Client: My target is an HTH hxlR-type domain-containing protein, and my binder is a 68-residue minibinder.

Target: MSLHDTSKSSNCNAMSDVLNRIGDKWSVMVVGMLGRNGTLRFNELKRLINGVSQRMLTLTLRNLERDGLVTRTIYPEVPPRVEYGLTELGKTLQVPISGLWDWSAEHHGSIIDARAIYDARESTVAAAEPRKVAYAGD

Starting design: PIELSPEFRAALREIRSQVAEAVAKGASDDELDDLHHFLFEQIIRGPFSDEEVEIGLKLIARLIREAQ

Computed backbone of the complex, before any changes:
Amino acid sequence: MSLHDTSKSSNCNAMSDVLNRIGDKWSVMVVGMLGRNGTLRFNELKRLINGVSQRMLTLTLRNLERDGLVTRTIYPEVPPRVEYGLTELGKTLQVPISGLWDWSAEHHGSIIDARAIYDARESTVAAAEPRKVAYAGD
Amino acid sequence: PIELSPEFRAALREIRSQVAEAVAKGASDDELDDLHHFLFEQIIRGPFSDEEVEIGLKLIARLIREAQ
Repeated sequence: MSLHDTSKSSNCNAMSDVLNRIGDKWSVMVVGMLGRNGTLRFNELKRLINGVSQRMLTLTLRNLERDGLVTRTIYPEVPPRVEYGLTELGKTLQVPISGLWDWSAEHHGSIIDARAIYDARESTVAAAEPRKVAYAGD
Repeated sequence: PIELSPEFRAALREIRSQVAEAVAKGASDDELDDLHHFLFEQIIRGPFSDEEVEIGLKLIARLIREAQ
């Protein structure tokens, strides 16, 4: 096969790199929270993003800064205050993220309902067999 | 055992000093979270080996947790 097919590999690499930002829930949550709230201190972001650890949020913000999606501003107080906001590029990424947020808000209940139905059916199948697959007609 | 650079040993002393100062000033849990983040950034941006970074990050987390 020809090496001149690198354009398809290049598109896959670009999409893969972008998905590393969107596919990481902490990055999506950070961009979403900064878009909704504007510039925030680190502790404010940590409180708004339930479940994120100090380490994970710090590394997430560093990666977003490295990719030009957030700005980092240090104020020389004691102790120092660090604030984050979206860049203009970061604001453009917020558009598809907002679509995902809207979809989630509209359909999360349906996902929970479907999960509950599935789990109830799996429990009924397990109970009908003495163990995992004792009888086909149970 | 890992040999720690003099620069890194100085950074560890500075970390301990800054946490102690924040505690002495009555820093809130929110302020300690901000300090944790600031010190974390200082370590990962410093000229330290991967092993030194992990040691520093673990120390910061322990000191902040103990202060809260």

How does the binder sit?

Consultant: All structures and binding outcomes here are computed, not measured. The binder lies mainly along its second helix. Its Asp30 and Asp34 pair with target Arg47 and Arg41, His37 nestles among target Phe42, Thr58, Val82 and Tyr84, and Phe38 rests on target Ile74, Pro80 and Val82. Each round edits the best binder so far, the template.

Client: What's the binding verdict on Leu35Arg+Leu57Val?

Consultant: Strongly unfavorable: much weaker predicted binding. Leu35 lies against target Pro79, and Leu57, in the third helix, grazes target Arg55. The edited binder has no reliable placement, so contacts cannot show which edit is responsible.

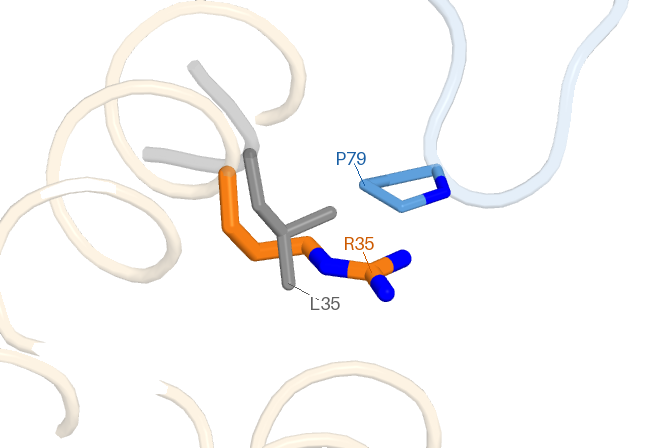
Leu35Arg near target Pro79, with the old side chain gray, the new one orange and target residues blue. Throughout, dashed lines are the polar contacts of just the one model drawn; some don't hold up in repeat predictions, and the text doesn't count them.

Client: Does His37Gln+Phe38Tyr impair binding?

Consultant: No, predicted binding is left intact. Gln37 keeps target Phe42 and the hydrogen bond to Thr58, trading Val82 and Tyr84 for a bond to Gln54. Tyr38 keeps the old ring's partners. Elsewhere, binder Glu41 bonds to target Tyr84 while Asp30 loses its salt bridge, so gains and losses may cancel.

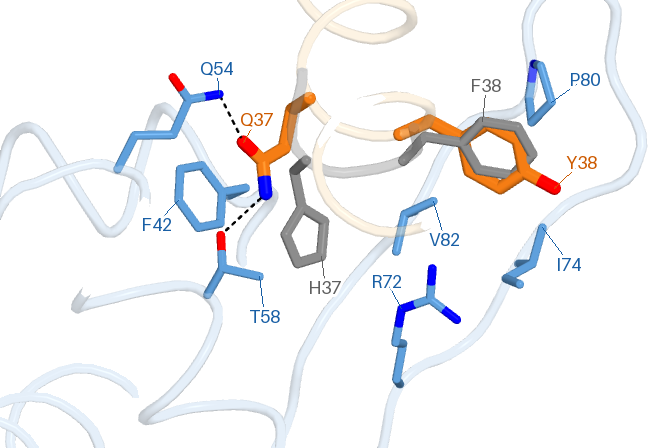
His37Gln+Phe38Tyr among target Phe42, Gln54, Thr58, Ile74, Pro80 and Val82.

Client: Is Ser17Arg+Glu41Thr a gain-of-affinity change?

Consultant: Yes, predicted affinity improves, and this becomes the template. Position 17, in the first helix, has no lasting target contact either way. Glu41 touches target Thr58 and forms a salt bridge with Arg72, whereas the shorter Thr41 only brushes them. The contacts don't explain the gain, and neither edit can take sole credit.

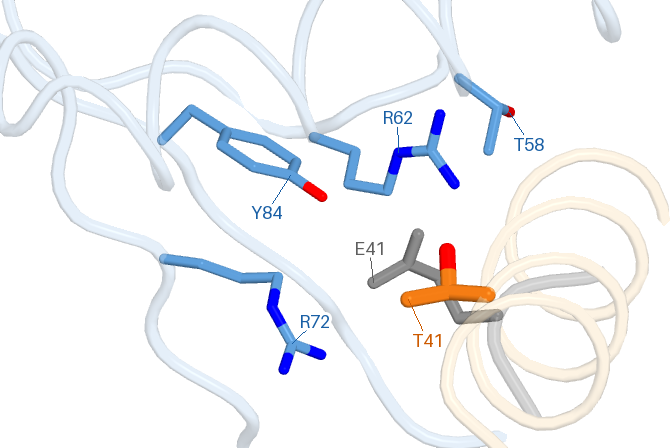
Glu41Thr near target Thr58, Arg62, Arg72 and Tyr84.

Client: What would you anticipate from His36Tyr+Leu57Tyr?

Consultant: A predicted improvement, so both edits join the template. His36 touches target Gln54, while Tyr36 also reaches Arg55. Tyr57 settles against that same arginine, which leucine only skims. Aromatic rings suit arginine's flat, charged end, a plausible reason for the pair's gain. Binder Asp33 also picks up a salt bridge to target Lys46.

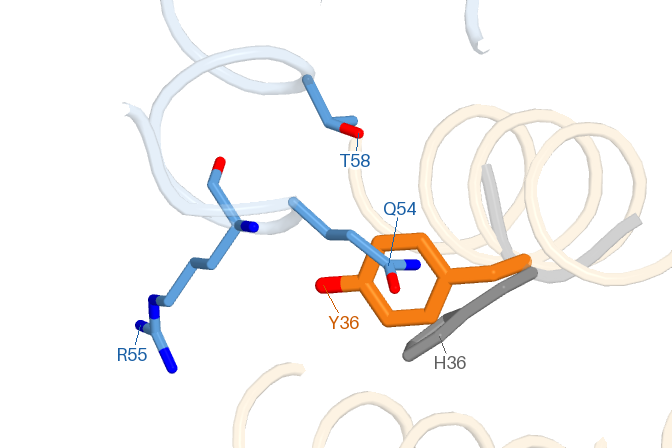
His36Tyr beside target Gln54, Arg55 and Thr58.

Client: What's the verdict on Lys25Ala+Phe38Tyr?

Consultant: Indifferent: no real change is predicted, and the template stays. Lys25, in the first helix, touches target Val78 and hydrogen-bonds to its backbone, while alanine scarcely reaches it. Tyr38 keeps the same neighbors. That loop contact seems dispensable.

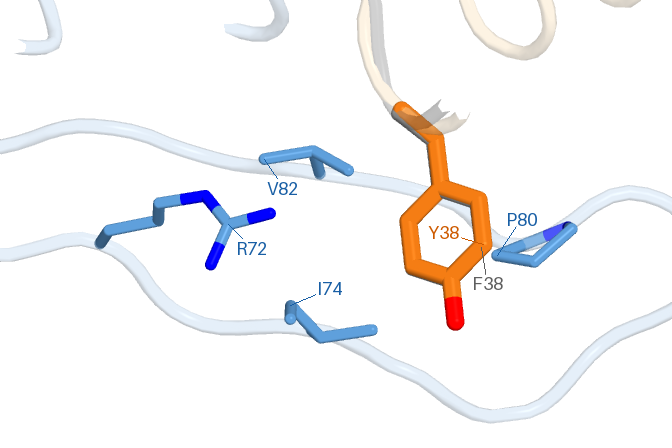
Phe38Tyr beside target Arg72, Ile74, Pro80 and Val82.

Client: Does Asp33Asn+His37Tyr impair binding?

Consultant: Yes, predicted binding is severely impaired, with no trustworthy arrangement of the complex. Asn33 lacks the charge that pairs with target Lys46. Tyrosine may be too bulky where His37 hydrogen-bonds to target Thr58 and Tyr84. Either edit could be responsible.

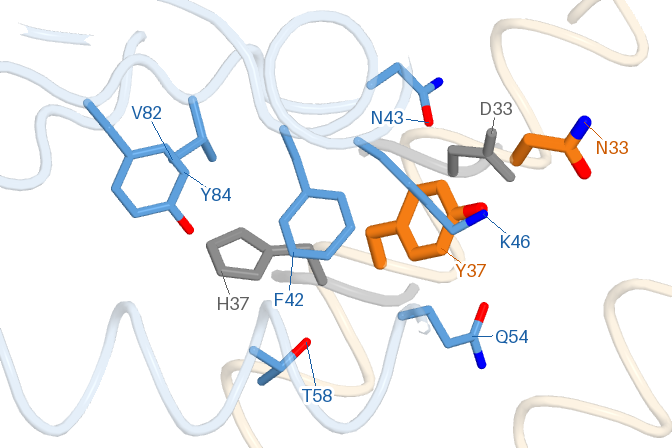
Asp33Asn+His37Tyr near target Phe42, Lys46, Thr58 and Tyr84.

Client: Is Tyr36Lys+Arg45Phe a gain in affinity?

Consultant: No, it sharply reduces predicted affinity. Lys36 keeps target Gln54 but loses Arg55, perhaps through charge repulsion. Phe45 gives up a salt bridge with target Glu65 to lie against Arg62 and Arg72. Binder Asp30, Asp33 and Asp34 also lose contacts, suggesting a wider disturbance along the helix.

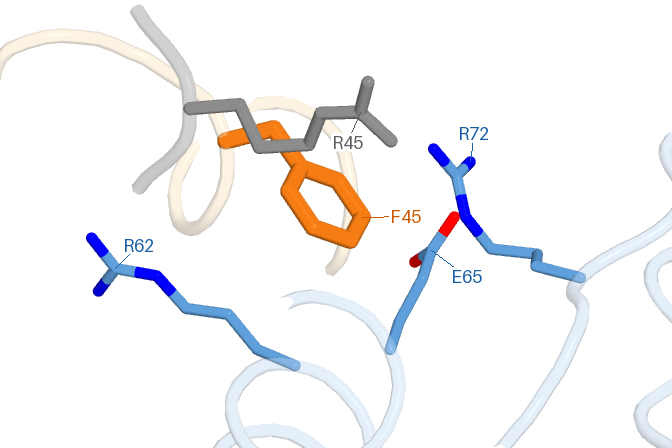
Arg45Phe near target Arg62, Glu65 and Arg72.

Client: If you tried His37Asp, what would you expect?

Consultant: An improvement in predicted binding, and it enters the template. Asp37 touches less of the target, keeping Phe42 and Tyr84 but leaving Leu61 and Val82, yet it preserves the hydrogen bonds to Thr58 and Tyr84. A compact carboxylate probably accepts bonds from those hydroxyls well and suits this arginine-rich face. Binder Tyr36 now also reaches target Phe42.

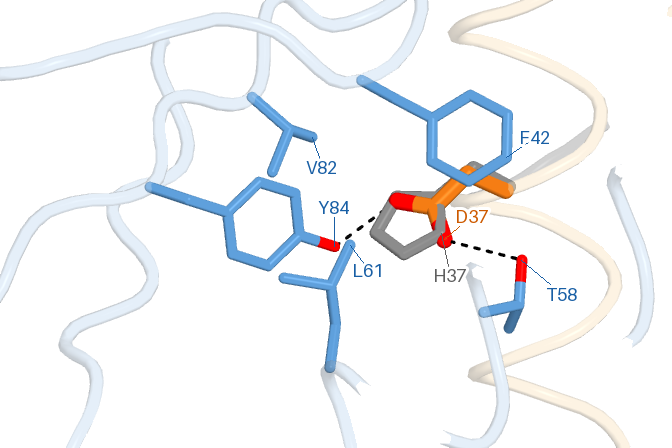
His37Asp among target Phe42, Thr58, Leu61, Val82 and Tyr84.

Client: What's the binding verdict on Glu21Ala+Phe38Tyr?

Consultant: Indifferent: predicted binding holds steady, as does the template. Glu21, in the first helix, leans on target Val78, which alanine hardly touches, and Tyr38 mimics phenylalanine's contacts. Again, this edge of the interface appears forgiving.

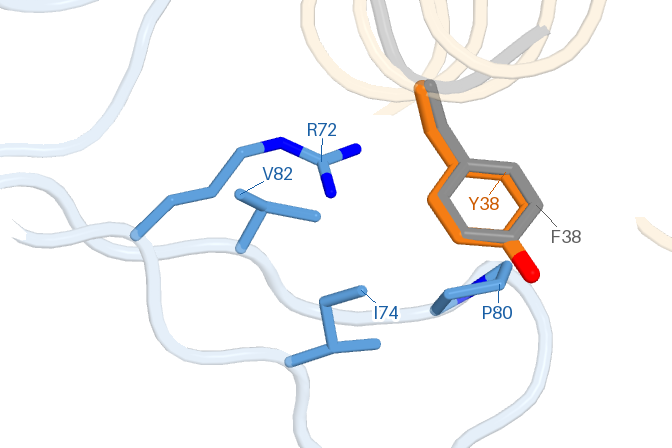
Phe38Tyr with target Arg72, Ile74, Pro80 and Val82.

Client: Does Arg45Val impair binding?

Consultant: No, predicted binding is about the same, so Arg45 stays. It pairs with target Glu65 but sits near the like-charged Arg72. Valine removes both attraction and repulsion and touches target Arg62, plausibly an even trade.

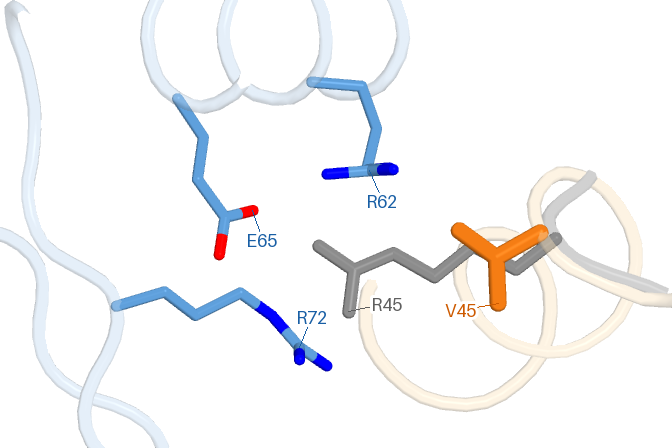
Arg45Val near target Arg62, Glu65 and Arg72.

Client: Is Phe38Tyr alone a gain-of-affinity substitution?

Consultant: No, predicted affinity is unchanged. Either ring covers target Ile74, Pro80 and Val82, and the hydroxyl adds no hydrogen bond to the target. The shared ring seems to be what this nonpolar patch uses. Phe38 remains.

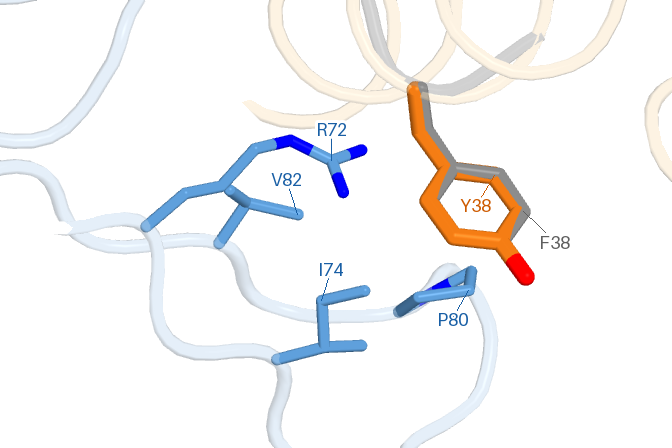
Phe38Tyr against target Ile74, Pro80 and Val82.

Client: What would you anticipate from Pro1Ser+Phe38Tyr?

Consultant: Essentially no predicted change, so neither is kept. The binder's first residue has no persistent target contact in either form, and Tyr38 occupies the same patch as before.

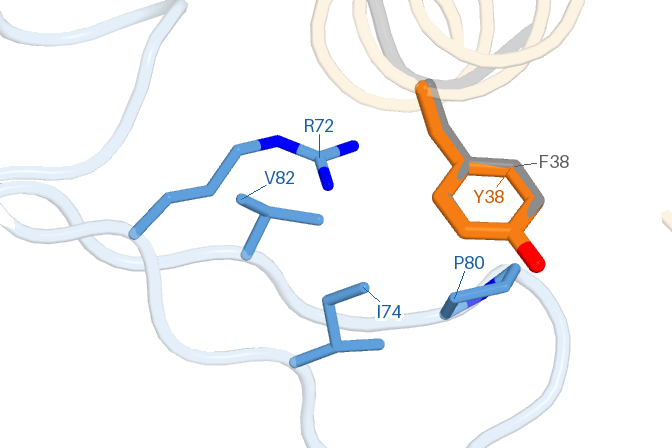
Phe38Tyr near target Arg72, Ile74, Pro80 and Val82.

Client: What's the verdict on Asp34Thr?

Consultant: Unfavorable: weaker predicted binding. Asp34 forms a salt bridge with target Arg41 and hydrogen-bonds to Asn43's side chain and backbone. Neutral Thr34 loses these and touches target Arg81 and Val82 instead. Binder Asp30 gains a bond to Asn43, but that apparently cannot replace the carboxylate's network.

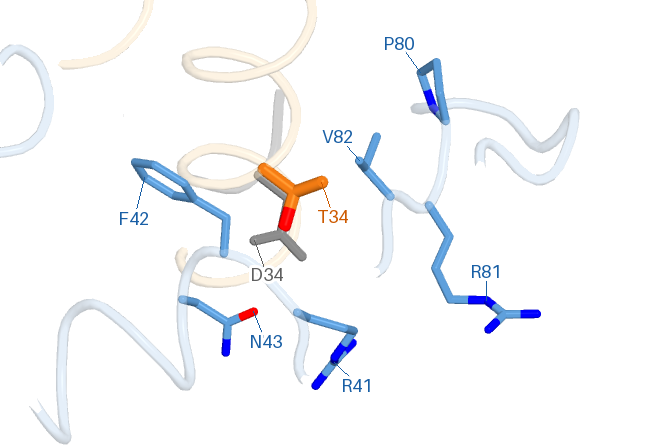
Asp34Thr near target Arg41, Asn43, Arg81 and Val82.

Client: Does Asp33Met+Asp37Gln impair binding?

Consultant: Yes, predicted binding falls steeply. Met33 exchanges the salt bridge to target Lys46 for contact with Phe42, Asn43 and Gln54. Gln37 still bonds to target Tyr84 but swaps Thr58 for Arg72, and binder Asp34 loosens its hold on Asn43. Removing two negative charges against a positive surface may be the cost, though the edits can't be separated.

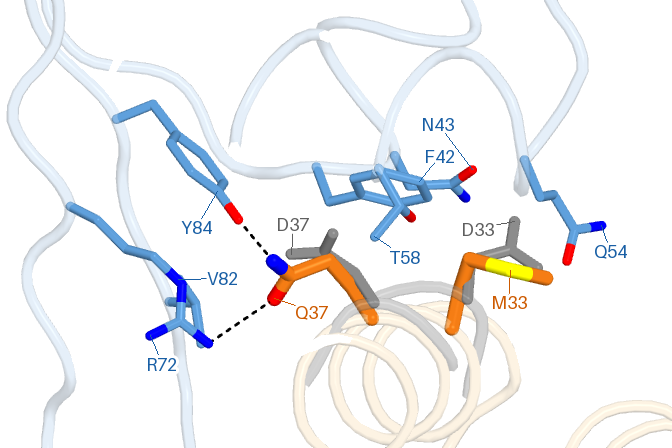
Asp33Met+Asp37Gln among target Phe42, Asn43, Gln54, Thr58, Arg72 and Tyr84.

Client: Is Asp34Phe+Ile44Tyr a gain in affinity?

Consultant: No, predicted affinity drops greatly, and the binder's position becomes uncertain. Phenylalanine cannot reproduce Asp34's polar bonds to target Arg41 and Asn43, which fits the decline with threonine. Replacing Ile44, which rests on target Arg62, may also contribute.

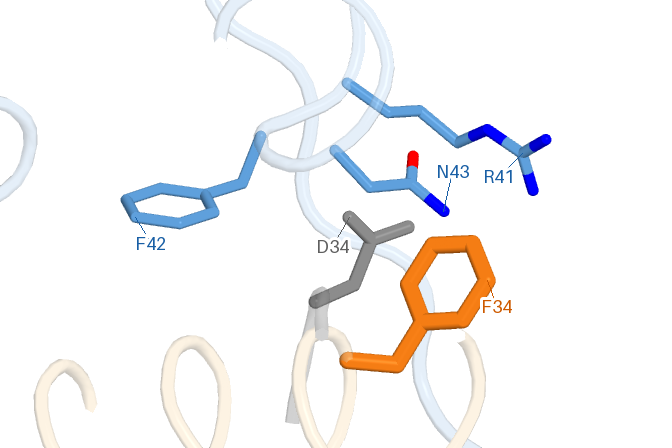
Asp34Phe near target Arg41, Phe42 and Asn43.

Client: If you tried Ala27Arg+Phe40Arg, what would you expect?

Consultant: A large predicted decline, without a dependable binding mode. Ala27, in a binder loop, touches target Pro79, while Phe40 lies across target Arg55, Thr58 and Leu59. Arginines could crowd the first site or repel Arg55 at the second.

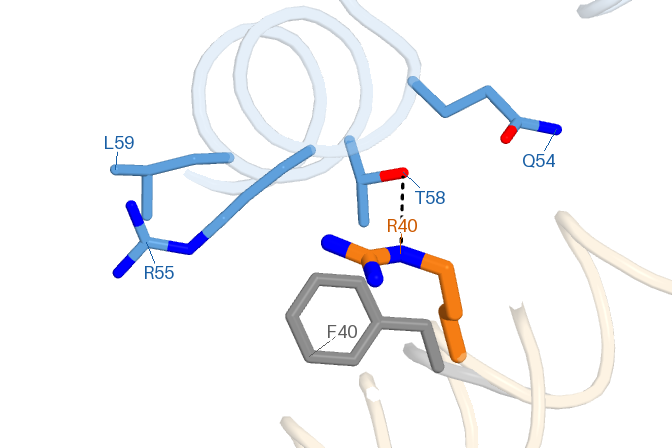
Phe40Arg near target Gln54, Arg55, Thr58 and Leu59.

Client: What's the binding verdict on Ile55Val?

Consultant: Indifferent: no real predicted change, and Ile55 stays. Neither side chain at this third-helix position steadily contacts the target, so trimming a methyl group probably matters little.

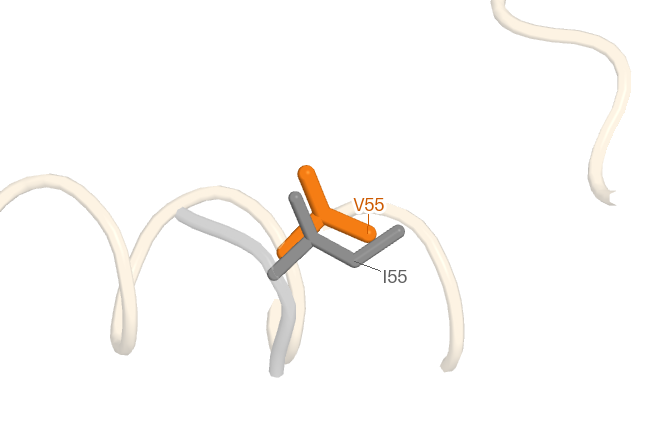
Ile55Val, with no target residue close enough to be drawn.

Client: Does Asp37Phe+Tyr57Asp impair binding?

Consultant: Yes, the predicted loss is large. Phe37 touches target Phe42, Thr58 and Tyr84, but its ring cannot form Asp37's hydrogen bonds. Asp57 gains a salt bridge with target Arg55, while binder Asp33 loses its own with Lys46. The missing polar bonds are a plausible cause, but losing Tyr57's ring may count too.

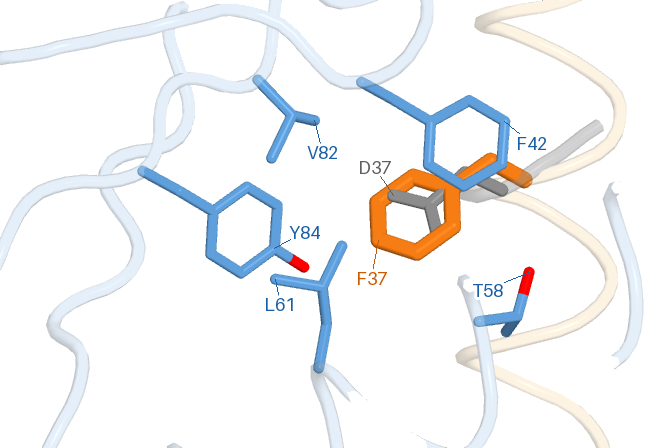
Asp37Phe among target Phe42, Thr58, Leu61, Val82 and Tyr84.

Client: Which design comes out best?

Consultant: The template carrying Ser17Arg+His36Tyr+His37Asp+Glu41Thr+Leu57Tyr. It is predicted to bind far better than the start, with a confidently modelled interface.

Final design: PIELSPEFRAALREIRRQVAEAVAKGASDDELDDLYDFLFTQIIRGPFSDEEVEIGYKLIARLIREAQ

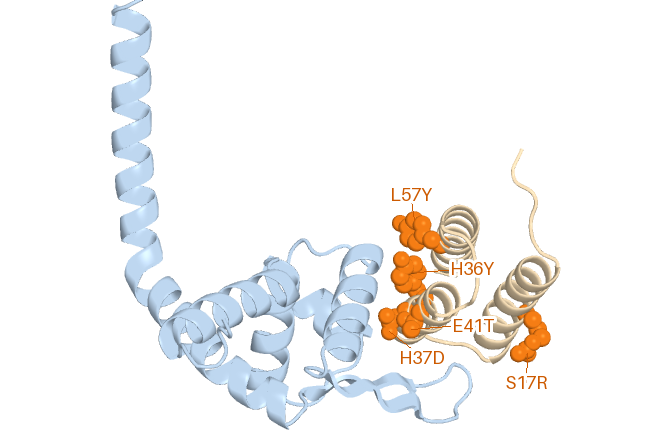
The final complex, with the target pale blue, the binder pale orange and side chains that differ from the start as orange spheres.

Client: What does this target want from a binder?

Consultant: The predictions favor a helix offering carboxylates flanked by aromatic rings. The clearest evidence supports binder Asp34, facing target Arg41 and Asn43, and Asp37, bonding to target Thr58 and Tyr84. Asp30 and Asp33 add salt bridges to target Arg47 and Lys46.

Binder position 38 takes phenylalanine or tyrosine against target Ile74, Pro80 and Val82. Tyr36, Phe40 and Tyr57 gather around target Arg55, though their support comes from paired edits, as does that for Arg17 and Thr41. Binder positions 1, 21, 25, 45 and 55 tolerate small replacements.

The predictions argue against removing Asp34's charge. With less certainty, since these edits come in pairs, they also disfavor neutralizing Asp33, large aromatics at 37, and new positive charges at binder positions 27, 35, 36 or 40.